The starting design is an antibody Fv that sits across several loops and strands of its target, a NUDIX domain-containing protein from Cyanobacteriota.

Target sequence: MNYPVSERVGAFIIRKNVKSLYELLLFEHPDCEESPIQIPGGGIESGESIEAALNREIHEESGLTNLKIIRKLGIADICWLDTKITNRRHCFLLEASFITRDRWEHIVHGDGIDAGFRFSYFWHRPAIDFTLPDEFRVFMTPHHIPELYNSVS

Starting design: VH: EVQLVQSGAEVKKPGESLKISCKGSGYVFKFYGIGWVRQMPGKGLEWMGDIIISYDKATYSEKFKVQVTISADKSISTAYLQWSSLKASDTAMYYCARLQVYLPYYYETYMNYWGQGTLVTVSS VL: DIVMTQTPLSLSVTPGQPASISCRSSQSLVDPLGNQRLHWYLQKPGQSPQLLIYKGSNRFSGVPDRFSGSGSGTDFTLKISRVEAEDVGVYYCSQTVEFPYTFGQGTKVEIK

Predicted complex (target, then binder):
Amino acid sequence: MNYPVSERVGAFIIRKNVKSLYELLLFEHPDCEESPIQIPGGGIESGESIEAALNREIHEESGLTNLKIIRKLGIADICWLDTKITNRRHCFLLEASFITRDRWEHIVHGDGIDAGFRFSYFWHRPAIDFTLPDEFRVFMTPHHIPELYNSVS
Amino acid sequence: EVQLVQSGAEVKKPGESLKISCKGSGYVFKFYGIGWVRQMPGKGLEWMGDIIISYDKATYSEKFKVQVTISADKSISTAYLQWSSLKASDTAMYYCARLQVYLPYYYETYMNYWGQGTLVTVSS
Amino acid sequence: DIVMTQTPLSLSVTPGQPASISCRSSQSLVDPLGNQRLHWYLQKPGQSPQLLIYKGSNRFSGVPDRFSGSGSGTDFTLKISRVEAEDVGVYYCSQTVEFPYTFGQGTKVEIK
Repeated sequence: MNYPVSERVGAFIIRKNVKSLYELLLFEHPDCEESPIQIPGGGIESGESIEAALNREIHEESGLTNLKIIRKLGIADICWLDTKITNRRHCFLLEASFITRDRWEHIVHGDGIDAGFRFSYFWHRPAIDFTLPDEFRVFMTPHHIPELYNSVS
Repeated sequence: EVQLVQSGAEVKKPGESLKISCKGSGYVFKFYGIGWVRQMPGKGLEWMGDIIISYDKATYSEKFKVQVTISADKSISTAYLQWSSLKASDTAMYYCARLQVYLPYYYETYMNYWGQGTLVTVSS
Repeated sequence: DIVMTQTPLSLSVTPGQPASISCRSSQSLVDPLGNQRLHWYLQKPGQSPQLLIYKGSNRFSGVPDRFSGSGSGTDFTLKISRVEAEDVGVYYCSQTVEFPYTFGQGTKVEIK
């Protein structure tokens, strides 16, 4: 089945904490009931490179700039039967250890459909009962992101 | 308190136009969708279509897509269902309902709060 | 289109007794995120529909705990543990996994 493809990016942003353990940047949407905990990302605009879209979405949704891309994690395709669109998400791992702020809120910038929404950011390590939406969870493994699963004691 | 208040009952003739409204209050309008459901006299519920407010995107059941227009005005927290030319078979109760939408994915789910309904009667 | 079939179409219950309504879909209602995109509504006489259960088994705010939803894939059940007079009306299941979204034909619940 050939559904139209919506090209998108996803940003797995990590930092080392004071214990030299990596944490993942996450956000929640405090003004929208039942919204899942998520990572930054969004659609690639016409004529825009994947890397440009990645940096633009990170800036618009979090305010962060100048993050170093460590590597591409892969592509997650989700086919929606109701919209008959394949969401194709290019996911990247990025380094942000220079960021020391533990929590902040950001009003989404730009002219996108989520402009003006309030996102609340925090850092977290993976846990057994920690939940991201399934399309991001595929990359939450020691194989894809060993940095997050190192035990340092 | 979440409320959806619809415009009042309408009596129309075939061929006339009509625009009915649904005003939301008690919540941030643009974070949700508004769905429209028809109930013909003595019959069950039938999804006509919906609009995701922040996306400004209407989606229609194929049965209705050439017959109605769904729209919204964010500045007054109001959604609309509109016919350009009514038929006698359009006689029904029309409900709006707030559609729970998961914004990063923009997928539509359940209708959690419903308006009181607008009765539309079309007769010669 | 996904066809939603409810059984029974009519149910007459002695107050205080349990009731059970079945909803079967022509296709799986599991979405790519693992959610059961099946919902239950009640339309009391002369009123608008109201949400009871969303995503298979989640009770909506304010819904009494005597209402419960279960099932997966294509087979779902709404149970009322002890039917009360205020539970009279028409119960609808609905799917939101594929456009057009569809409702079951309704189950009328009465007190006998």

Binder residues carry the label VH or VL and are numbered sequentially along each chain, not by an antibody scheme. Unlabelled residues are the target's. VH meets the acidic loop from Asp31 to Glu34 and the hydrophobic pair Ile113 and Phe117, while VL covers the stretch from Ile78 to Asp82. All structures and binding outcomes here are computed, not measured.

VH Tyr102 rests against Glu34 and Pro36, and VL Pro32 against Ile78 and Trp80. Does VH Y102N + VL P32M favour or disfavour binding?

Prediction: It disfavours binding. No reliable pose emerges, but giving up two rings plausibly costs packing.

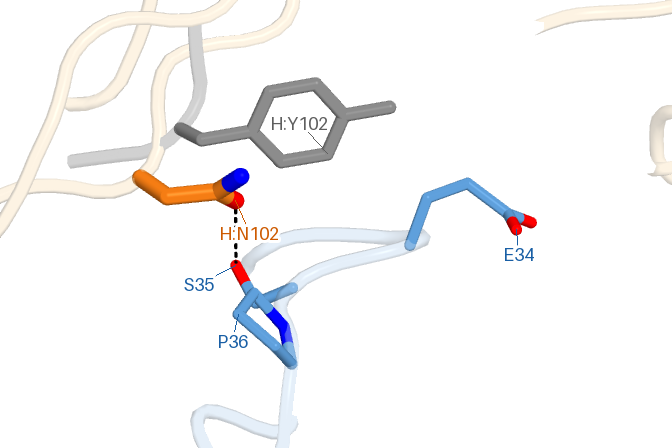
VH Y102N beside Glu34, Ser35 and Pro36, with the old side chain gray, the new one orange and target residues blue. Here and below, any dashes link polar atoms that lie close in one sampled model; the text goes by what most predictions agree on, which may be fewer bonds.

VH Lys30 grazes Ala115 and Phe117, VH Phe31 contacts Asp31 and Phe117, VH Arg98 forms a salt bridge with Glu33, and VL Glu98 touches Leu81. Would VH K30R + VH F31Y + VH R98N + VL E98Y bind any differently from the running best, still the starting design?

Prediction: Yes, more weakly. The pose is uncertain, though removing a positive charge beside the acidic loop may contribute.

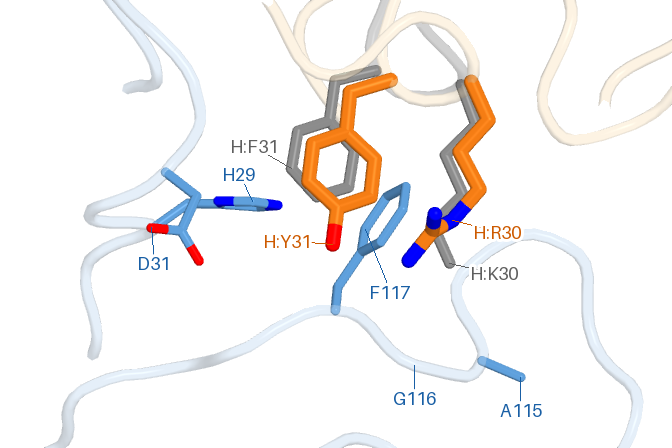
VH F31Y + VH K30R laid onto the earlier pose, near His29, Asp31 and Phe117.

VH Val101 has no steady contact, VH Pro104 brushes Arg8 and Gln38, and VL Arg37 makes a salt bridge with Asp82. Is VH V101F + VH P104S + VL R37W likely to strengthen binding?

Prediction: No, it probably weakens it. Tryptophan cannot keep the salt bridge, but without a dependable pose the cause stays open.

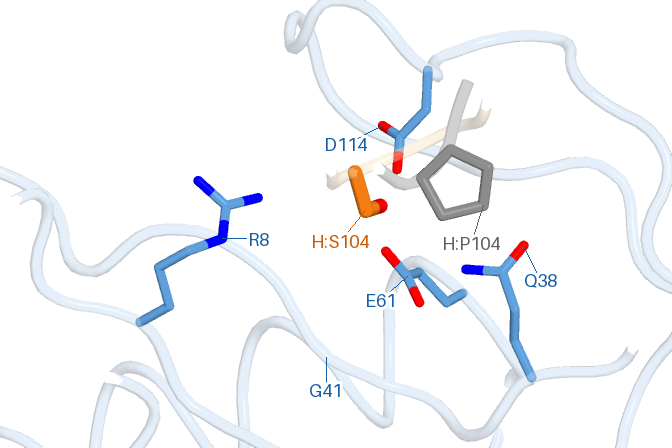
VH P104S near Arg8, Gln38 and Asp114.

VH Tyr106 makes no lasting contact, whereas VL Arg37 pairs with Asp82. Does VH Y106T + VL R37S hurt binding?

Prediction: Yes, binding suffers. The new contacts are unresolved. This variant and the previous one both remove the charge at VL 37, which suggests a role without isolating it.

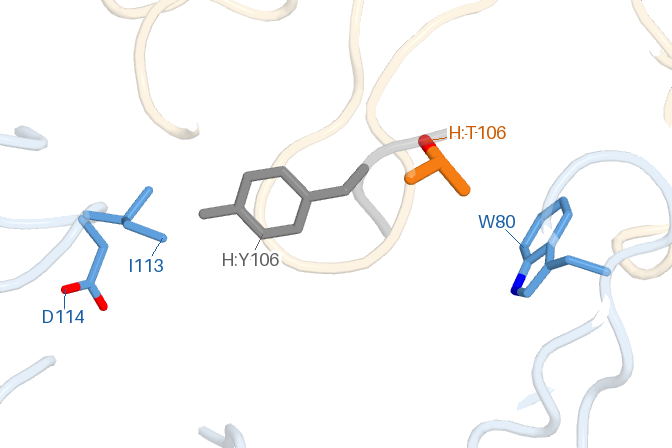
VH Y106T with Trp80, Ile113 and Asp114.

VH Phe31 lies against Asp31 and Phe117, and VH Tyr55 against Ile113. Would VH F31P + VH Y55N bind more weakly than the running best, or more strongly?

Prediction: Much more strongly, and it becomes the running best. VH Pro31 touches His29, Asp31, Cys32 and Phe117, while VH Asn55 keeps Ile113. VH Val28 gains Asp31 and VH Ser54 gains Ile113 and Phe117, although VL Glu98 loses Leu81. Shedding two bulky rings may let CDR-H1 and CDR-H2 settle closer.

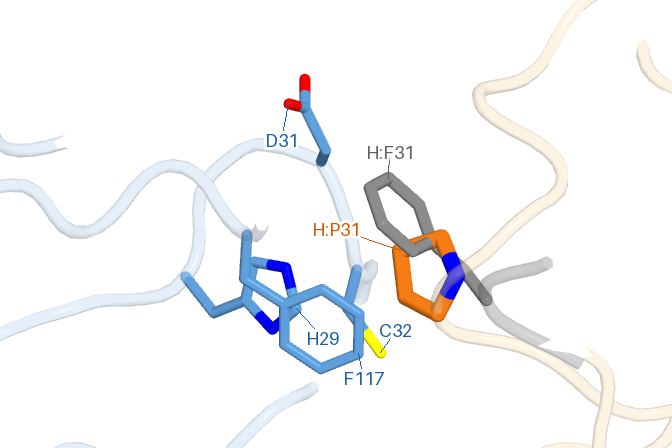
VH F31P among His29, Asp31, Cys32 and Phe117.

VH Pro31 now fills that patch. VH Ser54 touches Phe117 and hydrogen-bonds to the Ile113 backbone, and VH Gln100 bonds to the Glu33 backbone. Is VH P31A + VH S54A + VH Q100N a gain, a loss or a wash?

Prediction: A loss. VH Ala31 only skims the patch, VH Ala54 keeps just the packing against Ile113, and VH Asn100 moves to Glu34. VH Tyr32 and VH Arg98 also engage Glu34 as VH Tyr110 releases it. Thinner packing and lost backbone bonds are likely costs.

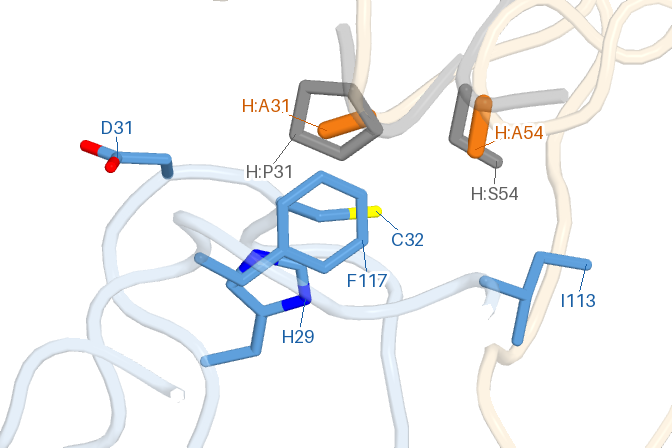
VH P31A + VH S54A with His29, Asp31, Ile113 and Phe117.

VH Ser54 bonds to Ile113, VH Arg98 pairs with Glu33, and VH Tyr105 lies against Gln38, Arg89 and Phe136. Does VH S54D + VH R98N + VH Y105Q favour or disfavour binding?

Prediction: It strongly disfavours binding. No trustworthy pose results. Adding an acid and removing a base probably suits this acidic surface poorly, and an aromatic ring goes too.

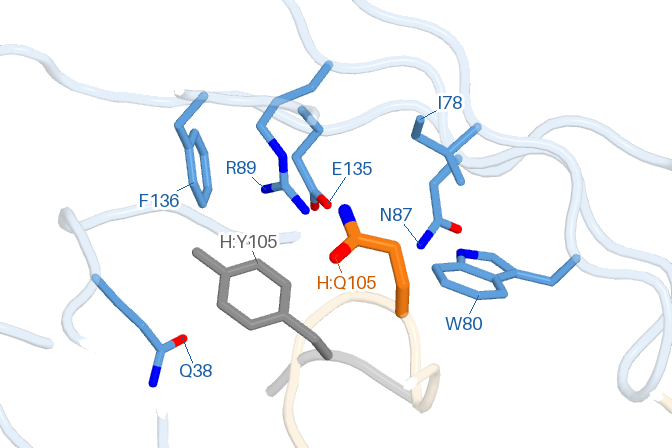
VH Y105Q laid onto the earlier pose, near Gln38, Arg89 and Phe136.

VH Ile52 just reaches Ile113, and VL Asp31 leans on Trp80. Would VH I52Y + VL D31I bind any differently from the running best?

Prediction: Yes, more weakly. VH Tyr52 finds no steady partner and VL Ile31 keeps Trp80. VL Pro32 loses Trp80, while other VL residues gain packing from Trp80 to Asp82. These mixed changes do not clearly explain the result.

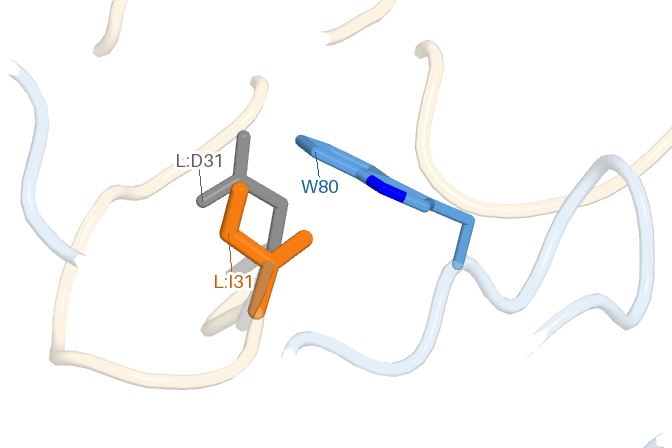
VL D31I beside Trp80.

VH Pro31 occupies the patch by His29, VH Gln100 bonds to Glu33, VH Tyr102 covers Glu34 to Pro36, and VL Arg37 now only grazes Trp80 and Asp82. Is VH P31R + VH Q100V + VH Y102F + VL R37K likely to strengthen binding?

Prediction: Yes, likely, and this becomes the running best. VH Arg31 keeps the patch and adds a hydrogen bond to His29. VH Val100 meets Glu34, VH Phe102 retains its packing, and VL Lys37 brushes Asp82. VH Tyr32 and VH Arg98 engage Glu34, but they also did so in a variant predicted to be weaker. Arginine's extra bond and its charge beside the acidic loop are a more plausible explanation, though not an isolated one.

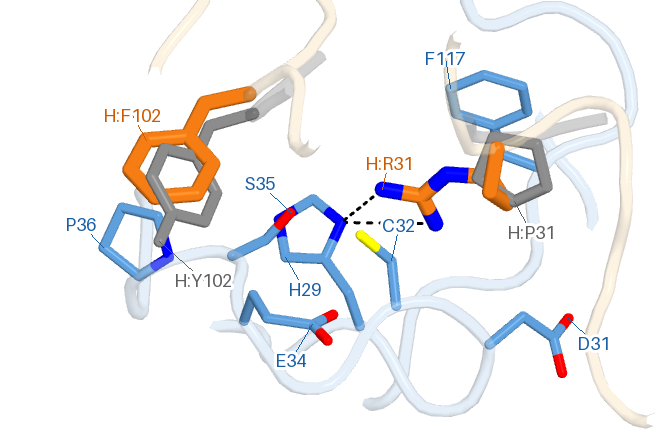
VH P31R + VH Y102F with His29, Asp31, Glu34, Pro36 and Phe117.

VH Tyr32 touches Cys32 and hydrogen-bonds to Glu34, while VH Tyr107 rests on Trp80. Does VH Y32L + VH Y107M hurt binding?

Prediction: Yes, binding suffers badly. VH Leu32 keeps only Cys32, and VH Met107 scarcely reaches Trp80, Asp82 and Thr83. The lost hydroxyl and aromatic packing seem to outweigh new contacts from VH Arg31 to Ser35 and VH Tyr106 to Trp80.

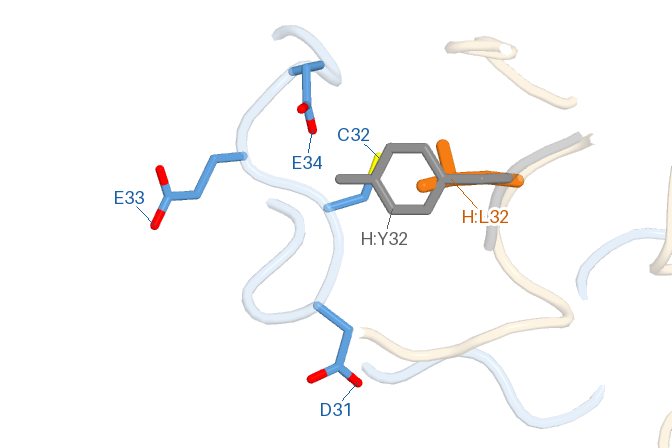
VH Y32L beside the target loop from Asp31 to Glu34.

VL Leu33 contacts Ile78, Trp80, Asp134 and Glu135, and VL Glu98 skims Leu81, Asp82 and Lys84. Is VL L33Y + VL E98H a gain, a loss or a wash?

Prediction: A wash, so the running best stays. VL Tyr33 keeps the same partners and VL His98 settles against Leu81, while VH Tyr106 loses Thr83. Largely preserved packing may explain the tolerance.

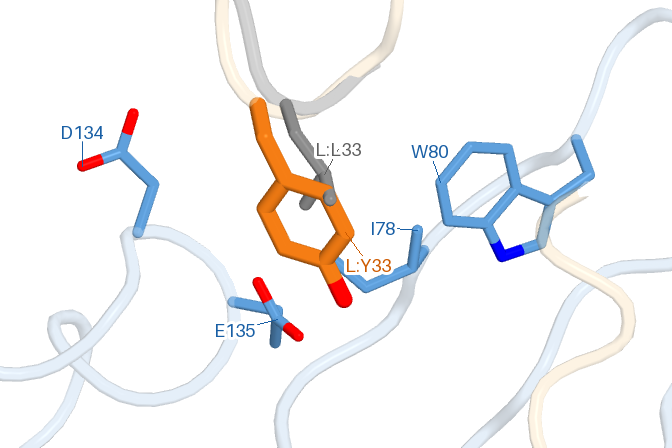
VL L33Y with Ile78, Trp80, Asp134 and Glu135.

VH Phe102 covers Glu34 to Pro36, VL Lys37 brushes Asp82, and VL Glu98 sits loosely by Leu81, Asp82 and Lys84. Would VH F102Y + VL K37R + VL E98D bind more weakly than the running best, or more strongly?

Prediction: More strongly, most likely, and it becomes the running best. The restored VH Tyr102 and VL Arg37 change their contacts little. VL Asp98 meets Leu81 and forms a salt bridge with Lys84. The shorter acid may place its charge better, although the three mutations share the credit.

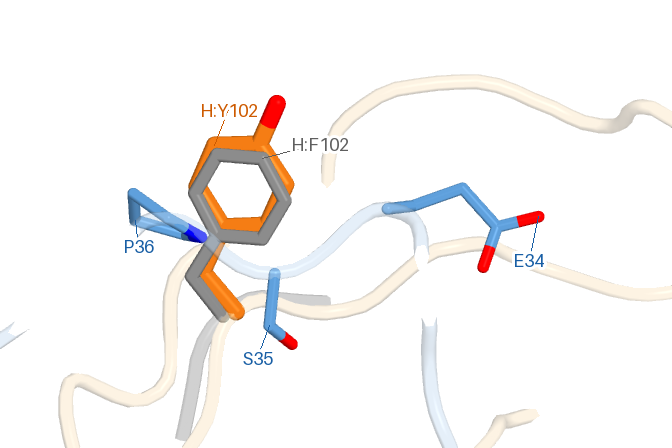
VH F102Y against Glu34, Ser35 and Pro36.

VH Val28 touches Asp31, VH Arg31 bonds to His29, and VH Tyr32 bonds to Glu34. Does VH V28K + VH R31H + VH Y32I favour or disfavour binding?

Prediction: It strongly disfavours binding. VH Lys28 bonds to the backbone of Gly116 and VH His31 to those of Ile113 and Ala115, while VH Ile32 has no steady contact. CDR-H1 appears to leave the acidic loop, and its new bonds seem not to compensate.

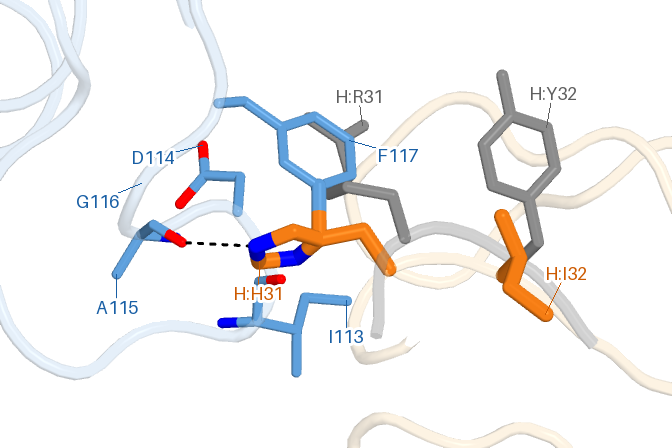
VH R31H + VH Y32I near Ile113 to Phe117, with the old binder laid onto the new pose.

VH Arg31 bonds to His29, VH Ser54 bonds to the Ile113 backbone, and VL Phe99 touches Asp82. Would VH R31L + VH S54H + VL F99Y bind any differently from the running best?

Prediction: Yes, far more weakly. VH Leu31 keeps most of its patch, VH His54 touches Ile113 and Phe117, and VL Tyr99 stays on Asp82. Both hydrogen bonds vanish, however, as does one from VH Lys30 to Gly116, which plausibly accounts for the drop.

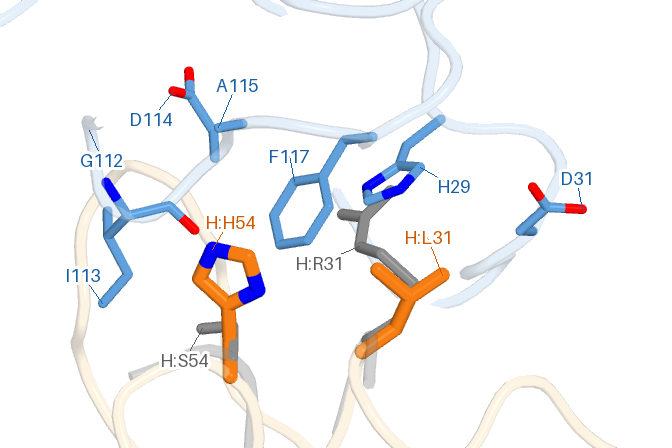
VH R31L + VH S54H with His29, Asp31, Ile113 and Phe117.

VH Leu103 lies on Ile113 and Phe117, VH Asn112 hydrogen-bonds to Glu34, and VL Pro32 contacts Ile78 and Trp80. Is VH L103V + VH N112P + VL P32L likely to strengthen binding?

Prediction: No, it probably weakens it greatly. VH Val103 keeps its partners and adds Asp114, but VH Pro112 loses Glu34 and VL Leu32 trades Trp80 for Cys79. Those losses may be responsible, and proline could also distort the base of CDR-H3.

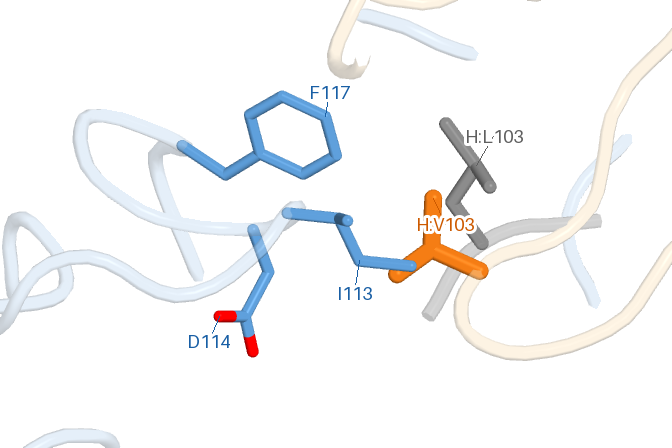
VH L103V beside Ile113, Asp114 and Phe117.

VH Val101 grazes Cys32 and Ser35, and VH Tyr105 contacts Gln38, Glu135 and Phe136. VL Asp31 and VL Leu33 both touch Trp80, the latter also Asp134 and Glu135. Does VH V101E + VH Y105H + VL D31I + VL L33K hurt binding?

Prediction: Yes, binding suffers. VH Glu101 remains peripheral, and VH His105 loses Glu135 but bonds to the Ile39 backbone. VL Ile31 hardly reaches Trp80, VL Lys33 keeps only Asp134, and VL Pro32 loses Trp80. Looser packing around that tryptophan is a likely cost.

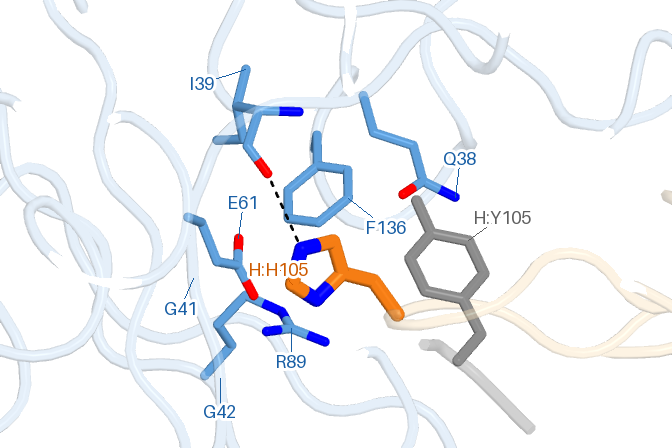
VH Y105H near Gln38, Ile39, Gly41 and Phe136.

The best design overall carries VH F31R + VH Y55N + VH Q100V + VL E98D. It is predicted to bind far better than the start, with a confidently modelled interface.

Final design: VH: EVQLVQSGAEVKKPGESLKISCKGSGYVFKRYGIGWVRQMPGKGLEWMGDIIISNDKATYSEKFKVQVTISADKSISTAYLQWSSLKASDTAMYYCARLVVYLPYYYETYMNYWGQGTLVTVSS VL: DIVMTQTPLSLSVTPGQPASISCRSSQSLVDPLGNQRLHWYLQKPGQSPQLLIYKGSNRFSGVPDRFSGSGSGTDFTLKISRVEAEDVGVYYCSQTVDFPYTFGQGTKVEIK

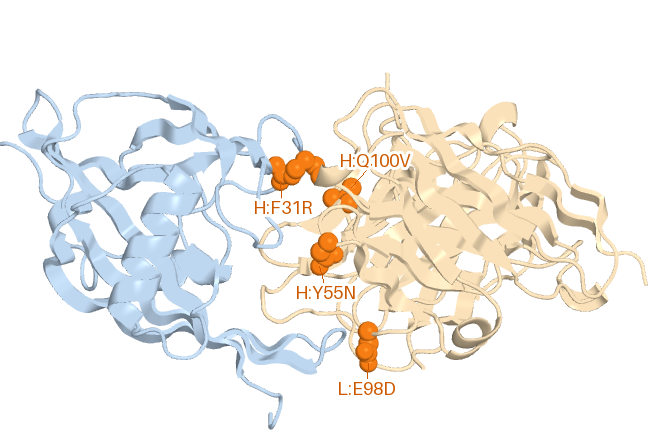
The final complex, with the target pale blue, the binder pale orange and side chains that differ from the start as orange spheres.

Since every variant combines mutations, preferences at single positions are inferences. At the acidic loop, the predictions favour positive charge and hydrogen-bond donors: VH Arg31 by His29 and Asp31, and VH Tyr32, VH Arg98 and VH Asn112 around Glu34, with an aromatic ring at VH 102. At Ile113 and Phe117 they favour small polar residues at VH 54 and VH 55, beside hydrophobic VH Leu103. Elsewhere they favour VH Tyr105 against Phe136, VL Asp98 opposite Lys84, and Trp80 enclosed by VH Tyr107, VL Pro32 and leucine or tyrosine at VL 33.

The predictions argue against aliphatic replacements for VH Tyr32, replacing VH Ser54, removing the positive charge at VH 98 or VL 37, and loosening the packing around Trp80.